The starting design was a 70-residue helical minibinder directed against shikimate kinase from Ancrocorticia populi.

Target sequence: MIILVGPPGSLAPEVAAELSQLTGQEFADAQVAIDRLVGGTGPDSYTEERARSVEHDVAFAVLSELTPDENRILALGSGCLGNSREDADFADVRTLLARLNEAGASVVHLTASLKALSHRNGLDGPRLAAVTSPRRIFFTQMTARAPLYEQASSITIDTSDRTPSDVAEEVLGRVS

Starting binder: PSDLELDLRSLLRFLEINVPPLAREAAEAIREIERAGVEADIEELEERYPGLPPFVFEAFREIVEAAREE

Modelled complex:
């Protein structure tokens, strides 16, 4: 069992797909289900509260169905552990993930440099780096979430300037 | 493409990755801003695109204002 965690642009879905190809194991990307459910309840009915509720419910359901010795690969959504250590609404998800890790599931934190995350997330336009709203929101959120990824994982791998294939090979070497 | 267009494309990419459910509506609003250029009326767009959260219009305004100052 391999569970990938990390911020948007850490390449978790791409690395999960490469791991699936290398191992023949099935993979899932929890963010695909989250995005579909948030977008699928009537046209343009997005709210932050609803998106957060869907993130929680999908993460809890997906992790509750796992056993630690299953041969599966999961990319967990970047918001599935909550927005900070004080985020009590996601404490049950974090506890469930910790129990899976203690029972032998490999939780891998994929990280990247600020420059790589900026580029991969569309935060490097000519003036967009100086335009504060999307950049401030992204980095405030990532700063608050970083301890959650670190606390959940026993393995951290930097994806800066690397291909998903190279990262997937390192994941296999570390978890085997 | 102009700096305005490149900034708007970057914002759309940000939304596609970080808040995908907003991406379609944001792309429609962005195409209108691209057509109007520095003359875009962001307050009027906010009235027509109530599904987009305030931070998106704040970003639109910042991008258009930066383009006007050049």
């Amino acid at each position: 069992m391999i569970i990938l965690v990390g911020p948007p642009g850490s390449l978790a879905p791409e690395v999960a797909a490469e791991l699936s190809q290398l191992t023949g194991q099935e993979f899932a990307d929890a963010q695909v289900a989250i995005d579909r459910l948030v977008g699928g309840t009537g046209p343009d009915s997005y709210t932050e509260e609803r998106a957060r509720s869907v993130e929680h419910d999908v993460a809890f359901a997906v992790l509750s169905e796992l056993t630690p010795d299953e041969n599966r690969i999961l990319a967990l959504g970047s918001g599935c552990l909550g927005n900070s250590r004080e985020d009590a609404d996601f404490a049950d998800v974090r506890t469930l993930l910790a129990r899976l890790n203690e029972a032998g599931a490999s939780v891998v934190h994929l990280t990247a440099s600020l420059k790589a995350l900026s580029h991969r997330n569309g935060l490097d336009g000519p003036r967009l780096a100086a335009v504060t709203s999307p950049r401030r929101i992204f980095f405030t959120q990532m700063t608050a979430r970083a301890p959650l990824y670190e606390q959940a994982s026993s393995i951290t791998i930097d994806t800066s300037d690397r291909t998903p294939s190279d990262v997937a090979e390192e994941v296999l070497g570390r978890v085997s | 493409p102009s700096d305005l267009e490149l900034d708007l494309r970057s914002l759309l990419r940000f939304l596609e990755i970080n808040v995908p459910p907003l991406a379609r509506e944001a792309a429609e609003a962005i195409r209108e801003i691209e057509r109007a250029g520095v003359e875009a009326d962001i307050e009027e767009l906010e009235e027509r695109y109530p599904g987009l959260p305030p931070f998106v219009f704040e970003a639109f305004r910042e991008i258009v204002e930066a383009a006007r100052e050049e």

The structures and outcomes described here were all computed, and experiments might tell a different story.

Binder helix 1 lay along the target's N121 to L128 loop, with D3 and D7 forming salt bridges to target R127 and F14 nestled among target N121, L123, P134 and F138. The following binder loop reached target D35, V38, G39 and Y46, while helix 4 ran beside target V131 to I137. Each mutant was built on, and compared with, the best design so far, called the reference.

F55I was predicted to be severely damaging. In helix 4, F55 had rested against target I137, and with isoleucine the binder could no longer be placed reliably. A shorter, branched side chain probably could not replace the broad aromatic face.

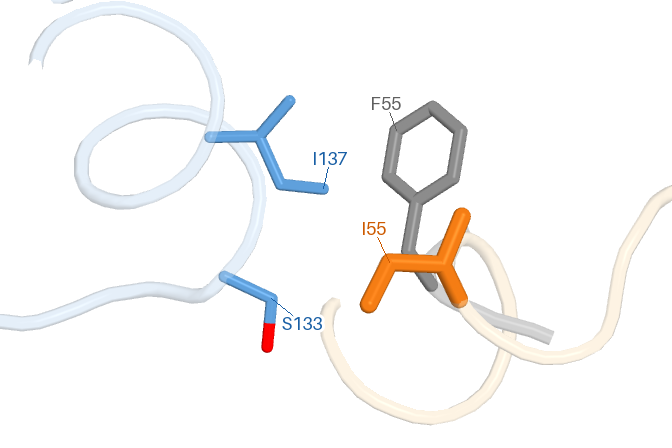
F55I near target S133 and I137, with the old side chain in gray, the new one in orange and target residues in blue. In every panel, a dashed line is a polar contact in that particular model; the text follows the consensus of the predictions, so the two can differ.

D3E/L6A was predicted to be tolerated, with no real gain, and the reference stayed. At the start of helix 1, glutamate preserved the salt bridge to target R127, and alanine still reached target P126. Keeping the charge and a small nonpolar contact apparently sufficed.

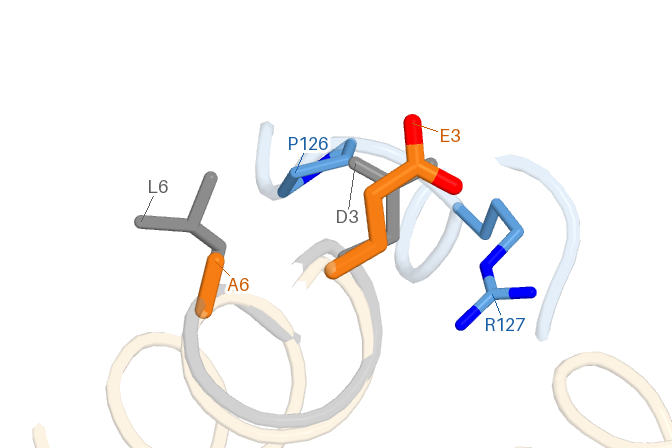
D3E/L6A beside target P126 and R127.

The calculation favored V19L/G51A, which became the reference. Both positions lay in binder loops. L19 only grazed target Y46, which valine had leaned on, while A51 brushed target P43 and Y46 where glycine had made no lasting contact. Binder L22 gained P43, and F55 gained target P134 and a backbone hydrogen bond to S133, although E58 lost its bond to S133. The pair may have helped by reseating the binder.

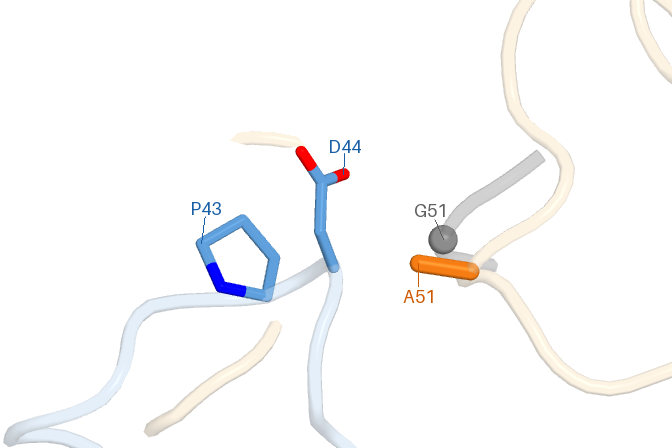
G51A with target P43 and D44.

D7R was expected to reduce affinity and was dropped. In helix 1, the aspartate had paired with target R127 and hydrogen-bonded to the backbone of R127 and L128. Arginine kept the backbone bond to R127 but lost the other bond and the salt bridge. Placing like charges together was the likely cost.

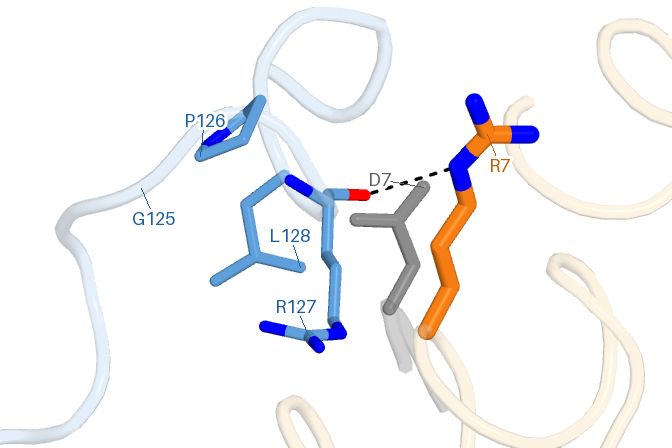
D7R against target G125, P126, R127 and L128.

P20Y was predicted to be advantageous and was carried forward. Tyrosine sat against target D35, as the loop proline had. Binder N18 picked up target P8, while S10 and E62 lost hydrogen bonds to the target backbone and P21 left target G39. A larger surface or a freer loop might have helped, but the contacts gave no clear answer.

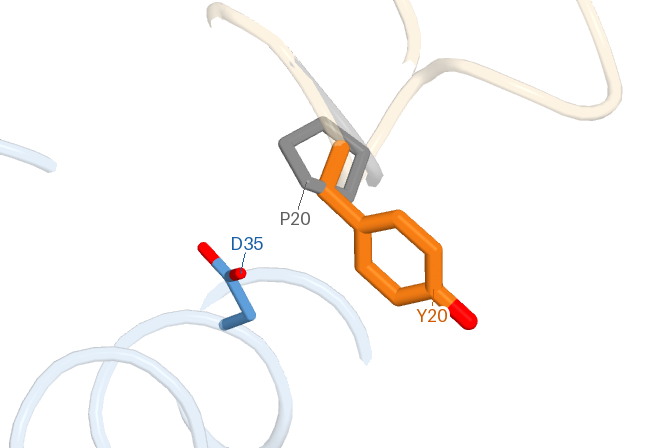
P20Y next to target D35.

I17N/E58N was expected to hurt, so the reference stood. In helix 1, position 17 traded its contact with target N121 for a hydrogen bond to the backbone of R120. In helix 4, E58 had by now formed a salt bridge with target R136, whereas the shorter, neutral asparagine made no lasting contact. The new bond apparently did not offset these losses.

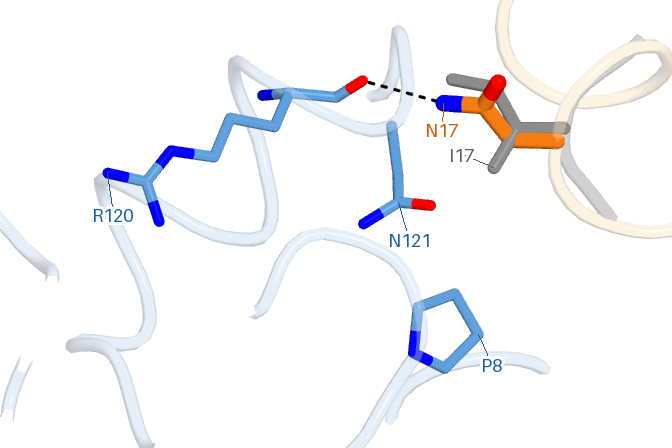
I17N with target P8, R120 and N121.

The calculation strongly disfavored L6F/E25K. Phenylalanine extended the contact at position 6 from target P126 to G125. Lysine in helix 2 still met target P43, as glutamate had, but binder A51 lost that proline. Either the added bulk or the charge reversal could have been responsible, and neither was kept.

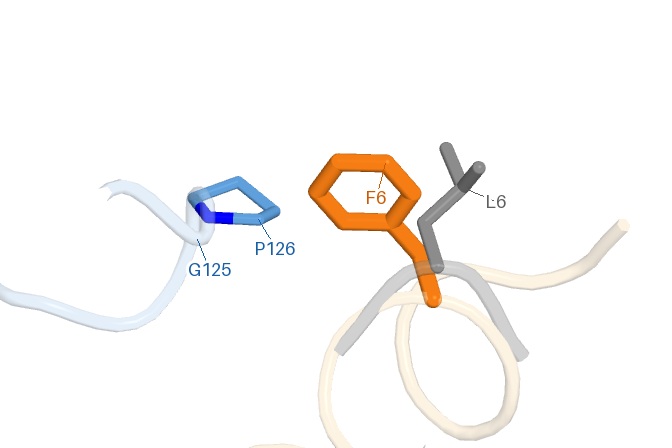
L6F beside target G125 and P126.

I17Y/E25Q was also expected to be a much weaker binder. Tyrosine only skimmed target R120 and N121, where isoleucine had rested on N121. Q25 stayed against target P43, but binder L22 lost it. As in the previous mutant, replacing E25 coincided with a neighbor leaving P43, though its own role was not isolated.

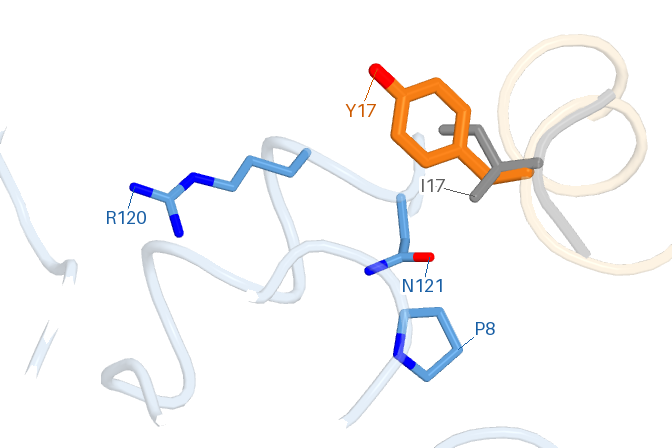
I17Y near target P8, R120 and N121.

R13V/D41E was expected to enhance affinity and became the reference. In helix 1, valine kept the contact with target G122 but gave up arginine's salt bridge to D124 and hydrogen bond to the H119 backbone. Loop position 41 made no lasting target contact in either form. Binder I17 loosened from target N121, while E58 gained contact with target S133 and E62 gained hydrogen bonds to it. Better seating of helix 4 may have outweighed the lost salt bridge.

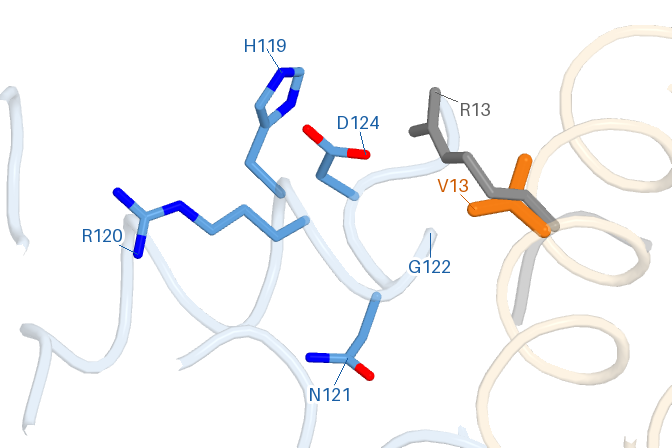
R13V with target H119, R120, N121, G122 and D124.

P21L/L22M was predicted to be highly damaging. In the loop after helix 1, P21 had touched target D35 and V38, and L22 had spanned target P43 and Y46. Leucine retained only V38 and methionine only P43, and binder N18, E58 and A59 lost contacts too. The rigid proline and branched leucine may have suited this patch better than their more flexible replacements.

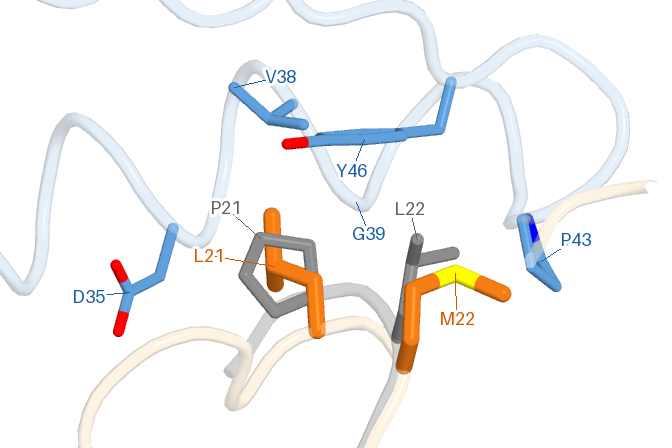
P21L/L22M facing target D35, V38, G39, P43 and Y46.

A51G/E70W was expected to hurt greatly. Restoring glycine reduced the loop's contact with target P43 to a graze. At the binder's C terminus, tryptophan lay against target R127 but could not replace glutamate's salt bridge. Binder D7 also lost its bridge to R127, although D3 gained one. With two sites weakened, the cost could not be assigned to either mutation.

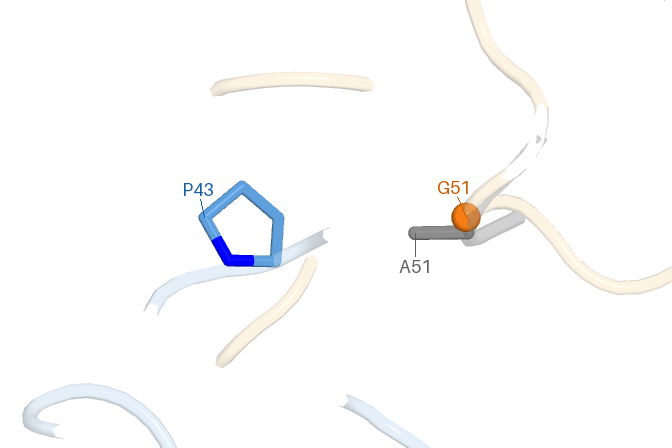
A51G beside target P43.

I17V/A67I was heavily disfavored by the calculation. I17 had only brushed target P8, R120 and N121, and A67 in helix 4 had been at the fringe of target R127, yet the mutant had no dependable binding mode. Such light contacts did not explain so large an effect.

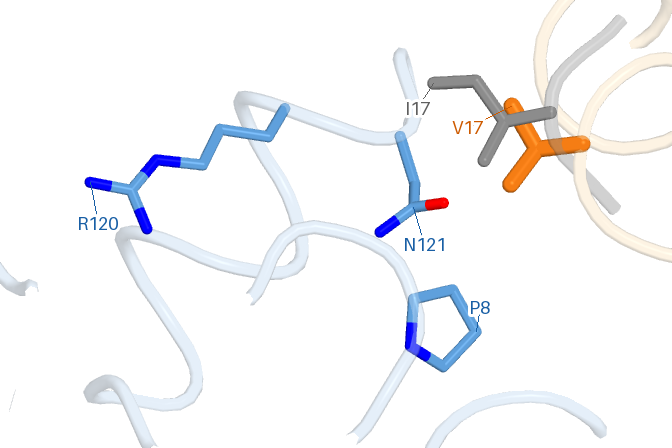
I17V near target P8, R120 and N121.

A59I was expected to reduce affinity sharply. In helix 4, alanine had sat against target P134 with a backbone hydrogen bond to S133. Isoleucine kept P134 but lost the bond, and binder L11 and F14 both lost P134. The larger side chain probably acted as a wedge, holding its neighbors off the proline.

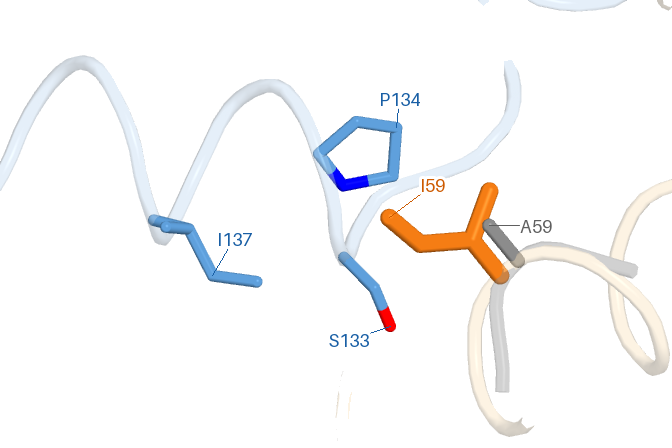
A59I with target S133, P134 and I137.

D7R/F55D was predicted to be severely damaging. D7 had supplied a salt bridge to target R127, and F55 a hydrophobic contact with target I137. Without them, no reliable complex emerged. This agreed with the earlier single mutants at both positions, and aspartate seemed a poor partner for the nonpolar I137.

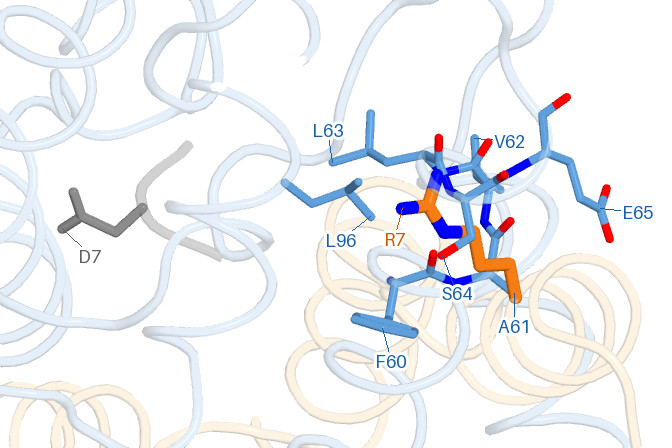
D7R in the double mutant, overlaid on the earlier design's pose, with target F60 to E65 and L96 drawn.

The calculation strongly disfavored L6I/A67K. L6 had touched target P126 and A67 had just reached target R127, but the mutant could not be positioned with any certainty. Lysine may have been repelled by R127, or the β-branched isoleucine may have fitted helix 1 poorly.

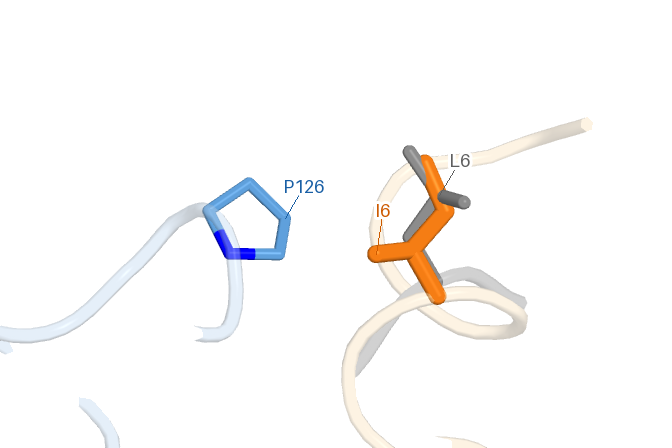
L6I, overlaid on the earlier design's pose, beside target P126.

E58W was expected to be a far weaker binder. Glutamate had lain against target S133 and paired with R136, whereas tryptophan lost the salt bridge and scarcely reached S133. Binder A59 and E62 also lost hydrogen bonds, to target S133 and the T132 backbone respectively. Together with the mutant containing E58N, this suggested that the site preferred a negative charge.

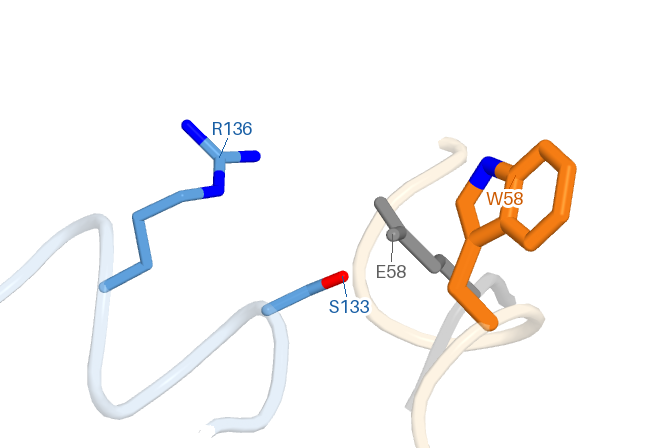
E58W near target S133 and R136.

The best design overall combined R13V/V19L/P20Y/D41E/G51A. It was predicted to be a much stronger binder than the starting design, with a confidently modelled interface.

Final binder: PSDLELDLRSLLVFLEINLYPLAREAAEAIREIERAGVEAEIEELEERYPALPPFVFEAFREIVEAAREE

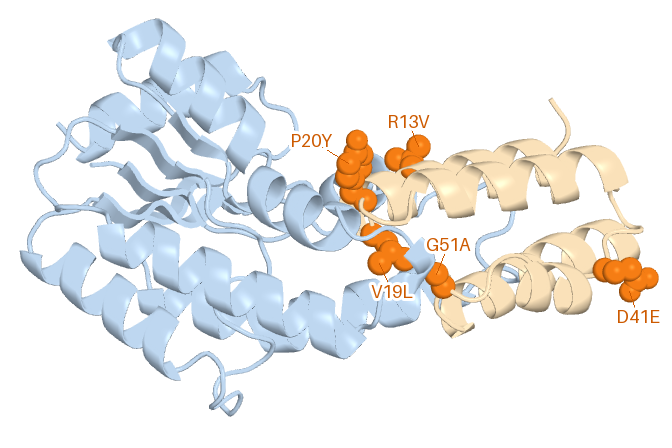
The final complex, with the target in pale blue, the binder in pale orange and side chains that differ from the start as orange spheres.

For this target, the predictions favored acidic binder residues facing its arginines: D7 for R127 and E58 for R136, with E70 also pairing with R127. They favored an aromatic F55 against target I137 and a small A59 at target P134, apparently leaving room for binder L11 and F14. Binder F14, N18 and E62 were never mutated, but supplied central packing and hydrogen bonds around target N121 and T132 to F138. Along the target's D35 to Y46 patch, the preferred binder had Y20 and nonpolar L19, P21, L22 and A51, while valine sufficed at position 13 beside target G122.

The calculations argued against positive charge at position 7, bulk at 59, and loss of the ring at 55 or the acid at 58. Changes at binder positions 17, 25 and 67 also fared poorly, but only ever in pairs, so those warnings were less certain.